Editing an antibody Fv against the GrdX protein of Lactobacillales

Target sequence: MKIITNNPLVAKEIDNIPIDFIEGSYRDVLLKAHRDIVENSYALLTHPLSGSIKPNETVYKSIIVAPQKSHSVDMESLVIVEKAIDVYDHFQEMRKTPDWNERILEDFAVVDFHIIQGAISQIQVPPRYL

Starting Fv, numbered sequentially along each chain: VH: EVQLVESGGGLVKPGGSLKLSCTASGFTFEDDTFSWVRQTPEKRLEWVAFIYLLFGLTYYPDTVKGRFTISRDNAENTLYLQMSSLKSEDTAIYYCARESETLSEYWGLGTTLTVSS VL: DIQMTQSPSSLSASLGGRVTITCKASQDIDKRLAWYQHKPGKGPRLLIHYASLLLPGIPSRFSGSGSGRDYSFSISNLEPEDVATYYCLQKQKKRSFGAGTKLELK

Backbone model:
Amino acid sequence: MKIITNNPLVAKEIDNIPIDFIEGSYRDVLLKAHRDIVENSYALLTHPLSGSIKPNETVYKSIIVAPQKSHSVDMESLVIVEKAIDVYDHFQEMRKTPDWNERILEDFAVVDFHIIQGAISQIQVPPRYL
Amino acid sequence: EVQLVESGGGLVKPGGSLKLSCTASGFTFEDDTFSWVRQTPEKRLEWVAFIYLLFGLTYYPDTVKGRFTISRDNAENTLYLQMSSLKSEDTAIYYCARESETLSEYWGLGTTLTVSS
Amino acid sequence: DIQMTQSPSSLSASLGGRVTITCKASQDIDKRLAWYQHKPGKGPRLLIHYASLLLPGIPSRFSGSGSGRDYSFSISNLEPEDVATYYCLQKQKKRSFGAGTKLELK
């Protein structure tokens, strides 16, 4: 499995899982996940949207994906990531992500890091999540 | 078996209001994306409203923004479209649609709105 | 906004034949295009995701292809139930449909 992320804290602090680092926006992370699902037979292990953070508030997102044994597209993952891009774009149209100062950006990076670290723990421990 | 049934269409004069309903069965209504799509007399299809469970997000294209309101009542398994300040261009067949996290897309049979003097 | 130019507006073809419908986007949509079938008195039916991926249960005689701005949809071995209007839908930004293509049998 790998982590697709634009969060430099995730790239710095997580060293036991391959990092696919994206120099770009939250949307660029979503687009990379979409391409991996459709072209490289990956499936989502985590949701591309957070239930607790609006996608037009944070600039950071991390997503865990895993390769499938099959060479076919995982259509469930495709629908989820397409919907996530749609939701992202609709939130951005309502209100653009503010130009946050450095302190606020660091806080969002920490929140994203803790979310993804928690997801890693659930994937690697009990099978009821996978 | 998933079913979506629209109702509430009819004939309305320009400037009037109408509320469409869409009742769902055969699934948990708590799925997070529902929408209204219309087919104009010219056979064009247009999305006119979206509602997501996430953060209560609703979205409207500019053609209907401020005039249409999508809402849902989870206890009644019903999706609504409240339309006001109706124009002749709003004449269409209106479909409700559900986009689940699975591969399934479900659409109703449609209800007709005619906006005419 | 992304404009979708769909052609032709109508087609007439024989049973067992093959038809092709095209959609051209006003800008690159990176294969984020779907194809729908719509019959009178029914809701639209999604046939194809991501330009070429058939949904489960859709017959293999339906196919799609394309990239960038240019996309095609084909039906082979036409059957009576294929009489419908067909639409492309771009999902790159703000979802927009093509104008539709009415398919009739001779």
């Amino acid at each position: 499995m790998k982590i697709i992320t634009n969060n430099p804290l995730v790239a710095k602090e997580i060293d036991n899982i391959p990092i696919d680092f994206i120099e770009g926006s939250y949307r660029d992370v979503l687009l990379k996940a979409h391409r991996d699902i459709v072209e490289n037979s990956y499936a989502l292990l985590t949701h591309p949207l957070s239930g607790s953070i609006k996608p037009n508030e944070t600039v950071y997102k991390s997503i865990i994906v895993a390769p499938q044994k099959s060479h076919s597209v995982d259509m469930e993952s495709l629908v989820i990531v397409e919907k996530a891009i749609d939701v992202y774009d609709h939130f951005q149209e309502m209100r653009k992500t503010p130009d946050w100062n450095e302190r606020i950006l660091e806080d969002f990076a920490v929140v994203d890091f803790h979310i993804i670290q928690g997801a890693i723990s659930q994937i690697q421990v009990p099978p009821r999540y996978l | 078996e998933v079913q979506l049934v629209e109702s509430g269409g009819g004939l309305v004069k320009p400037g009037g209001s109408l509320k469409l309903s869409c009742t769902a069965s055969g699934f948990t209504f708590e799925d997070d994306t529902f929408s209204w799509v219309r087919q104009t007399p010219e056979k064009r299809l247009e999305w006119v409203a979206f509602i997501y469970l996430l953060f209560g997000l609703t979205y409207y294209p500019d053609t209907v923004k401020g005039r249409f309101t999508i809402s849902r009542d989870n206890a009644e398994n019903t999706l609504y479209l409240q339309m006001s300040s109706l124009k002749s261009e709003d004449t269409a067949i209106y479909y409700c649609a559900r986009e689940s996290e699975t591969l399934s897309e479900y659409w109703g049979l449609g209800t007709t709105l005619t906006v005419s003097s | 906004d992304i404009q979708m130019t769909q052609s032709p507006s109508s087609l007439s073809a024989s049973l067992g034949g093959r038809v092709t419908i095209t959609c051209k986007a006003s800008q690159d949509i990176d294969k984020r295009l779907a194809w729908y079938q719509h019959k009178p008195g029914k809701g639209p039916r999604l046939l194809i995701h991501y330009a070429s991926l058939l949904l489960p249960g859709i017959p293999s005689r339906f196919s799609g292809s394309g990239s960038g701005r240019d996309y095609s949809f084909s039906i082979s071995n036409l059957e009576p139930e294929d009489v419908a209007t067909y639409y492309c839908l771009q999902k790159q930004k703000k979802r927009s449909f093509g104008a539709g293509t009415k398919l009739e049998l001779k």

Every structure and binding effect described here is computed rather than measured.

The first candidate carries heavy-chain F55G, and its predicted binding deteriorates sharply. In the starting design, this CDR-H2 phenylalanine rests against target Phe91 and the target loop from Gly51 to Lys54. With glycine, the complex cannot be placed reliably, so the new contacts are unknown. The ring probably serves as an anchor that a residue without a side chain cannot replace.

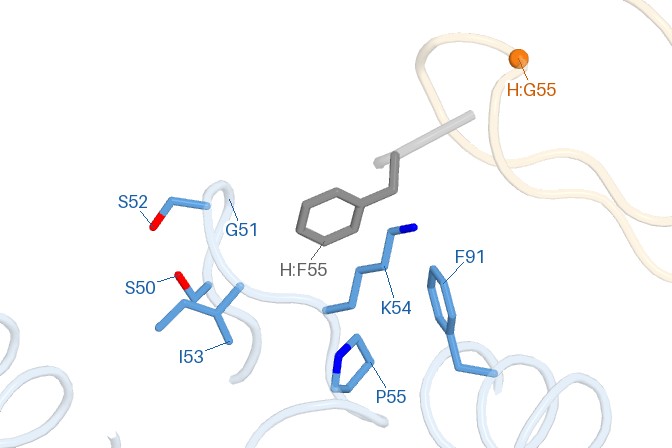
Heavy-chain F55G overlaid on the earlier pose near target Ser50 to Pro55 and Phe91, with the old side chain gray, the new residue orange and target residues blue. Dashes in these pictures mark polar contacts in a single prediction; the text follows the consensus of the predictions, so the two can differ.

When heavy-chain Y52V is introduced into the starting design, predicted binding is essentially unchanged. This CDR-H2 tyrosine lies against target Lys83, Val87 and His90 and hydrogen-bonds to Asp86 and His90, whereas valine only grazes Val87. New contacts may compensate, including a salt bridge from light-chain Arg32 to target Asp86. The edit is not kept.

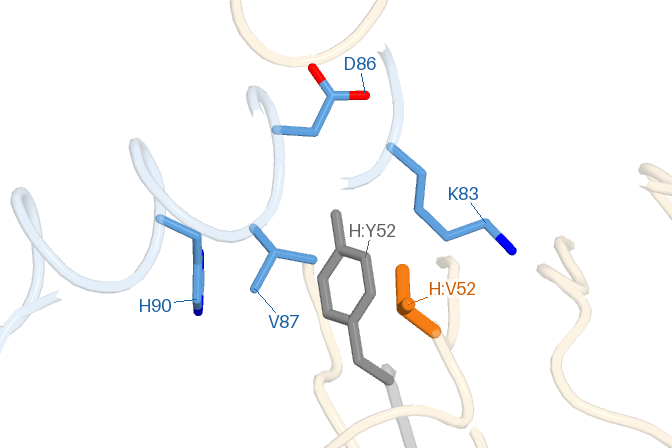
Heavy-chain Y52V with target Lys83, Asp86, Val87 and His90.

With light-chain R32Y, modelled binding moves steeply downward. This CDR-L1 arginine touches and hydrogen-bonds to target His34, although it also sits near the like-charged target Arg35. Tyrosine would remove that repulsion, yet it yields no trustworthy pose. The arginine's charge or flexible reach may matter more than the repulsion does.

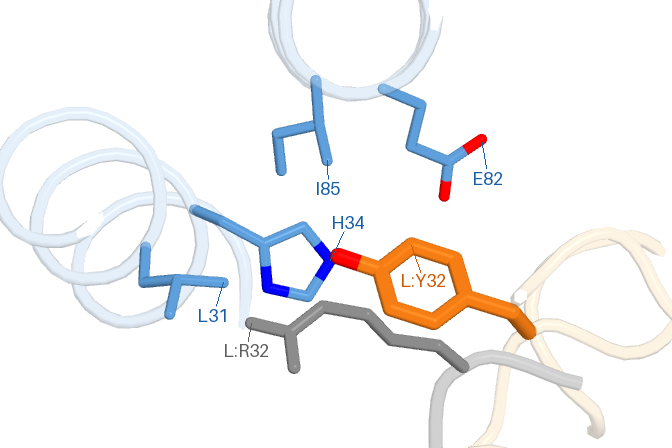
Light-chain R32Y with target Leu31, His34, Glu82 and Ile85.

Predicted binding deteriorates after light-chain Y50L. The CDR-L2 tyrosine covers target His34 and Val38 and hydrogen-bonds to Glu39. Leucine keeps Val38 and reaches Leu78 but gives up the other partners. This partly polar patch seems to suit a broad ring with a hydroxyl better than a smaller aliphatic group.

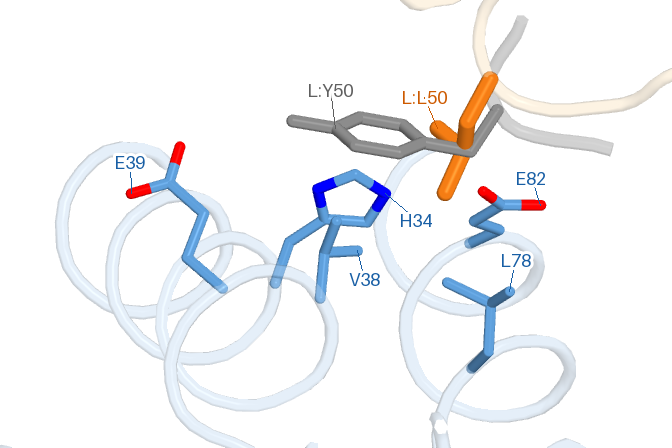
Light-chain Y50L with target His34, Val38, Glu39 and Leu78.

Introducing light-chain L53Y leaves computed binding much as it was. The CDR-L2 leucine sits on target Val73 and Met75. Tyrosine keeps Val73, trades Met75 for Val38 and hydrogen-bonds to the Val38 backbone. The exchange appears to be an even one, and the starting design remains the best design so far.

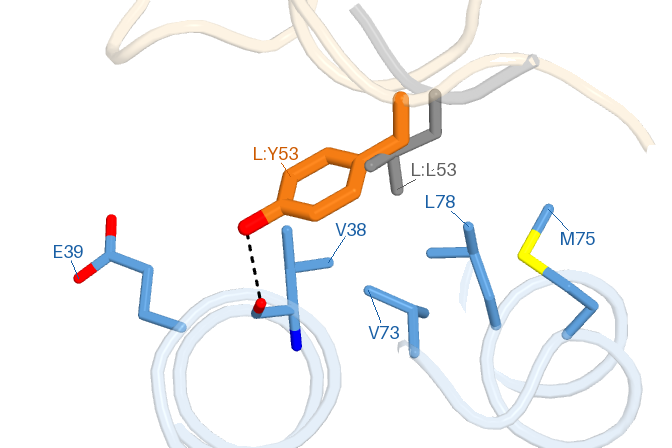
Light-chain L53Y with target Val38, Val73 and Met75.

After heavy-chain F55S + E101D together with light-chain L55P, modelled binding moves downward. Heavy-chain Ser55 holds none of the phenylalanine's contacts, and neighboring Leu54 loses target Leu49. Heavy-chain position 101, in CDR-H3, only brushes the target with either acid, and light-chain position 55 has no lasting contact before or after. Losing the ring is the likeliest cause, given the glycine result, though the edits are not separated.

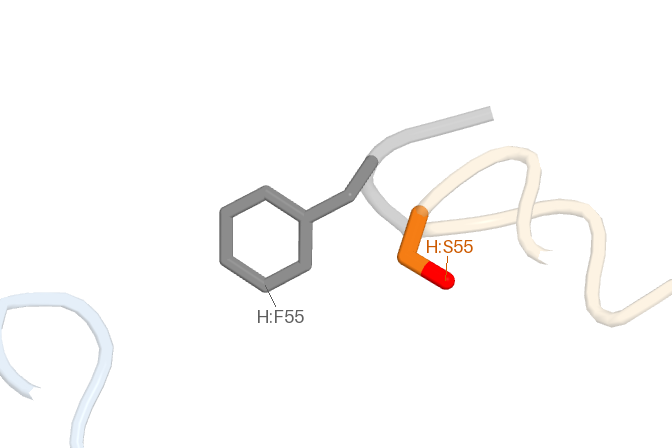
Heavy-chain F55S, with the old binder overlaid on the new pose and no target residue near enough to draw.

Predicted binding improves after heavy-chain L103G. The CDR-H3 leucine presses on target Met75, while glycine only skims Met75 and Val79. Elsewhere, heavy-chain Asp62 is no longer close to the like-charged target Glu93. The contacts do not clearly explain the gain, but removing bulk may let the loop settle more comfortably against the target helix. This candidate becomes the best design so far.

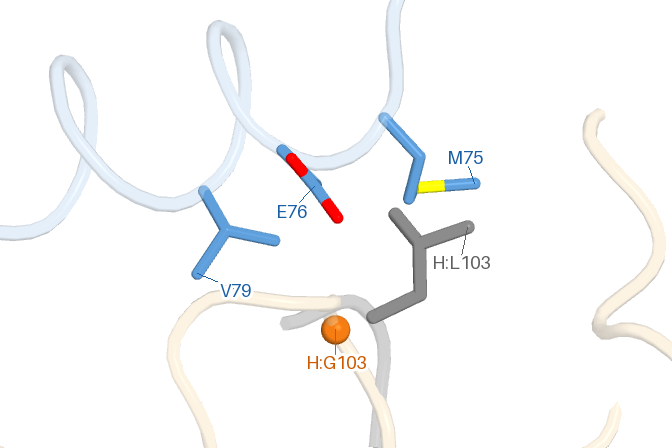
Heavy-chain L103G with target Met75, Glu76 and Val79.

When heavy-chain F29D is added to that design, predicted binding is improved. Neither residue at this CDR-H1 position keeps a contact with the target. However, light-chain Arg32 now forms salt bridges with target Glu82 and Asp86, pairing its positive charge with an acidic stretch of helix. The effect is presumably indirect, perhaps through a shift in loop shape or docking. F29D is carried forward with L103G.

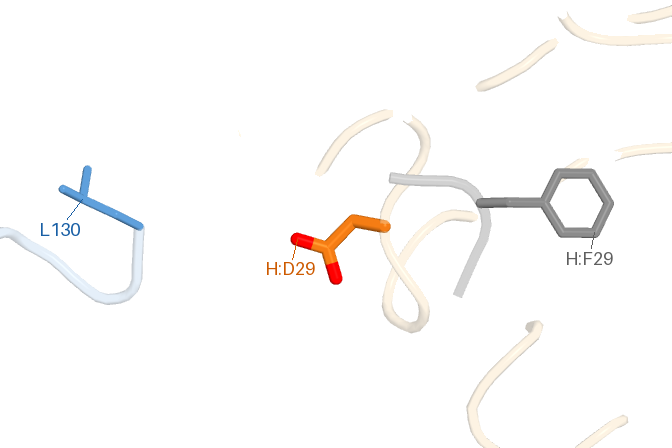
Heavy-chain F29D near target Leu130, with the old binder overlaid on the new pose.

With heavy-chain F55Y + E101D and light-chain K93P, modelled binding moves neither up nor down. Heavy-chain Tyr55 retains the ring's current contacts with target Pro55, Val87 and Phe91, loses Lys54 and hydrogen-bonds to the Ser50 backbone. Heavy-chain Asp101 still touches target Ile80 but lies near the like-charged Glu76. Light-chain Pro93, in CDR-L3, meets target Asp86, where lysine had no stable partner. Keeping an aromatic ring probably preserves the anchor, but none of these edits is retained.

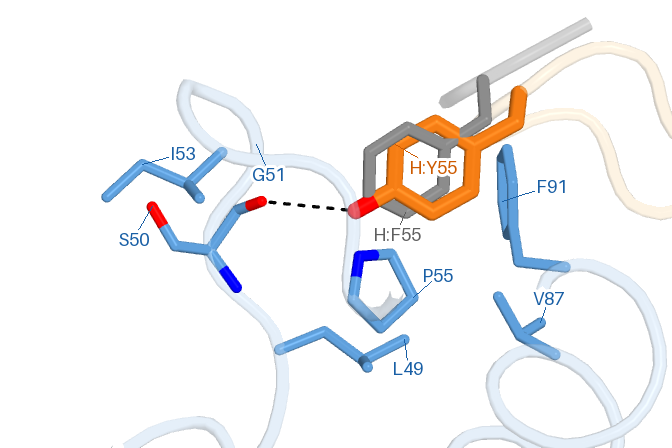
Heavy-chain F55Y with target Ser50, Pro55, Val87 and Phe91.

Predicted binding remains comparable after light-chain K93P alone. Proline again touches target Asp86, and heavy-chain Tyr52 and Tyr59 gain hydrogen bonds to target Asp86 and His90, respectively. Meanwhile, light-chain Arg32 loses its bridge to target Glu82, and heavy-chain Leu57 leaves target Met94. Gains and losses seem to cancel, and the edit is set aside.

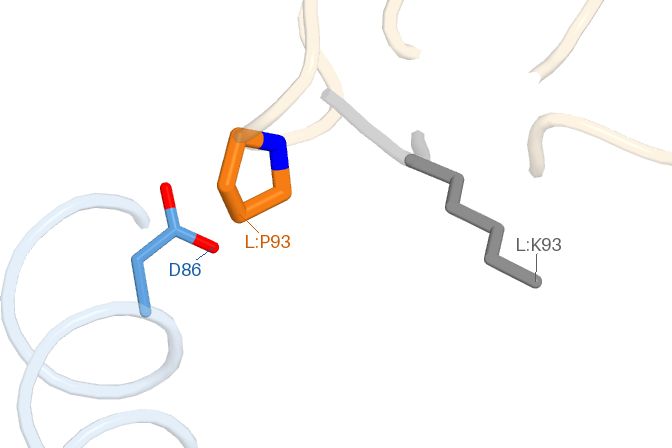
Light-chain K93P beside target Asp86, with the old binder overlaid on the new pose.

When heavy-chain D29E and light-chain L53S + L55V enter the best design so far, predicted binding is greatly weakened. Heavy-chain position 29 stays clear of the target. Light-chain Ser53 only grazes target Val73, where leucine covered Val73 and Met75, and Val55 loses the faint touch its leucine had on Met75. Light-chain Arg32 also loses target Glu82 and approaches the like-charged Arg27. Uncovering the hydrophobic patch is a plausible cause, although no single edit can be blamed.

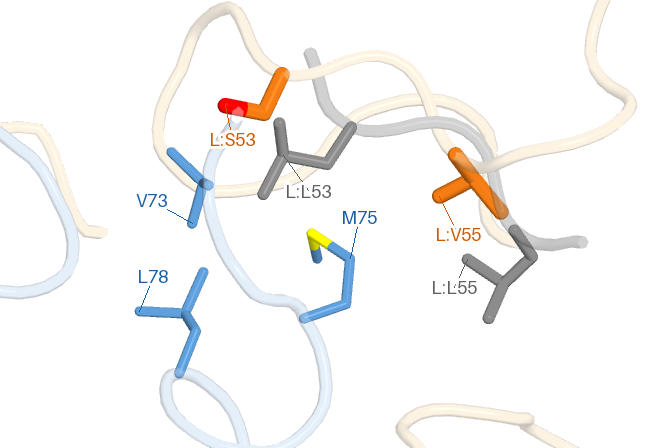
Light-chain L53S + L55V with target Val73, Met75 and Leu78.

After heavy-chain E101T with light-chain R32Y + Y50L, computed binding moves far downward. Light-chain Tyr32 rests on target His34 and cannot replace the arginine's salt bridges to Glu82 and Asp86. Light-chain Leu50 keeps target His34 and Leu78 but loses Val38, and heavy-chain Thr101 loosens the contact with target Ile80. Each light-chain edit lowered the prediction on its own earlier, so both probably contribute.

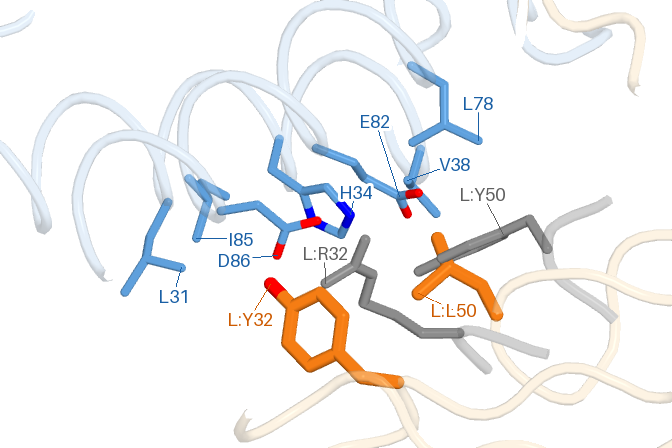
Light-chain R32Y + Y50L with target His34, Val38, Leu78, Glu82 and Asp86.

Predicted binding deteriorates markedly after heavy-chain D31F + F55M with light-chain Y50I. Heavy-chain Phe31, in CDR-H1, keeps the aspartate's backbone hydrogen bond to target Lys83 and adds contact with His47. Heavy-chain Met55 holds target Lys54 and Phe91 but trades Pro55 and Val87 for Gly51 and Ser52. Light-chain Ile50 loses target His34, and Arg32 loses its salt bridges. Replacing the rings at heavy-chain 55 and light-chain 50 may be responsible, but their shares are unknown.

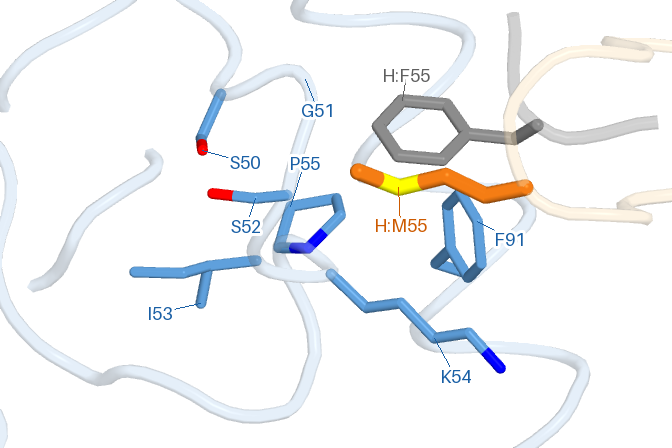
Heavy-chain F55M with target Gly51, Ser52, Lys54, Pro55 and Phe91.

When heavy-chain D31Y + S100V + T102S is introduced into the best design so far, predicted binding is improved. Tyr31 keeps the backbone hydrogen bond to target Lys83 and lays its ring against His47, while heavy-chain Thr33 gains a hydrogen bond to Lys83. In CDR-H3, position 100 only skims target Val79, and position 102 Met75 and Glu76, both before and after. The new ring contact is a tempting explanation, but phenylalanine made it too in a candidate that fared badly, and neither was tried alone. All three edits are kept.

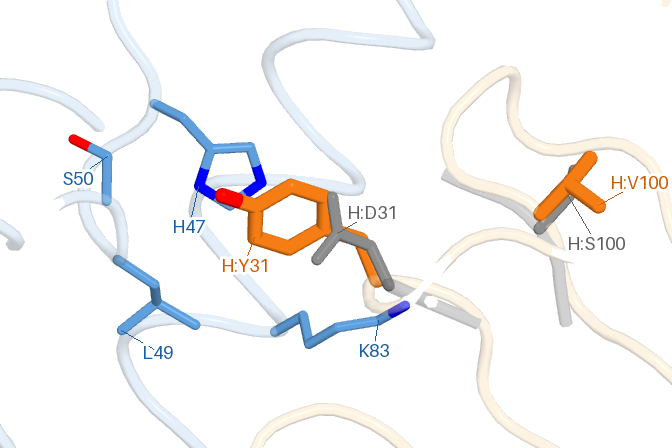
Heavy-chain D31Y + S100V with target His47, Leu49, Ser50 and Lys83.

The best design overall carries heavy-chain F29D + D31Y + S100V + T102S + L103G and the original light chain. It is predicted to bind far better than the start, with a confidently modelled interface.

Final sequence: VH: EVQLVESGGGLVKPGGSLKLSCTASGFTDEYDTFSWVRQTPEKRLEWVAFIYLLFGLTYYPDTVKGRFTISRDNAENTLYLQMSSLKSEDTAIYYCAREVESGSEYWGLGTTLTVSS VL: DIQMTQSPSSLSASLGGRVTITCKASQDIDKRLAWYQHKPGKGPRLLIHYASLLLPGIPSRFSGSGSGRDYSFSISNLEPEDVATYYCLQKQKKRSFGAGTKLELK

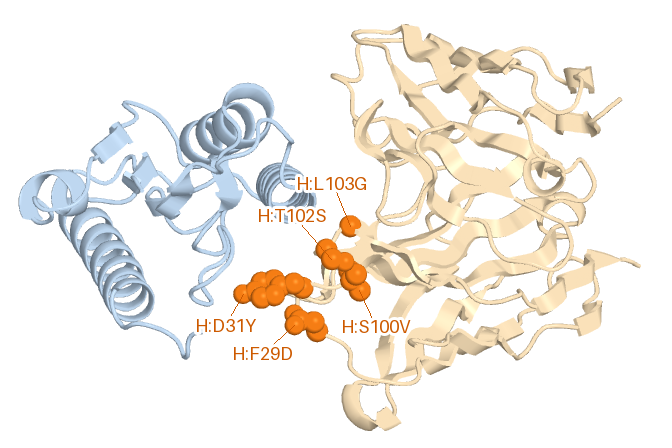
The final complex, with the target pale blue, the binder pale orange and side chains that differ from the start shown as orange spheres.

Against this target, the predictions favor an aromatic ring at heavy-chain 55, between the target's Ser52 to Pro55 loop and Phe91. They also favor arginine at light-chain 32, facing target Glu82 and Asp86, and tyrosine at light-chain 50, over target Val38 and Leu78. Light-chain 53 appears to need a sizeable side chain on target Val73, with leucine and tyrosine doing about equally well. Heavy-chain Leu54, Leu57 and Tyr59 and light-chain His49 complete much of the interface but were never varied, while heavy-chain 52 tolerates valine.

The gains come with glycine at heavy-chain 103, aspartate at heavy-chain 29 and, as part of a group, tyrosine at heavy-chain 31 beside target His47. The predictions argue against tiny residues at heavy-chain 55, tyrosine at light-chain 32, aliphatic replacements at light-chain 50 and, less certainly, shrinking the side chains that cover target Val73 and Met75.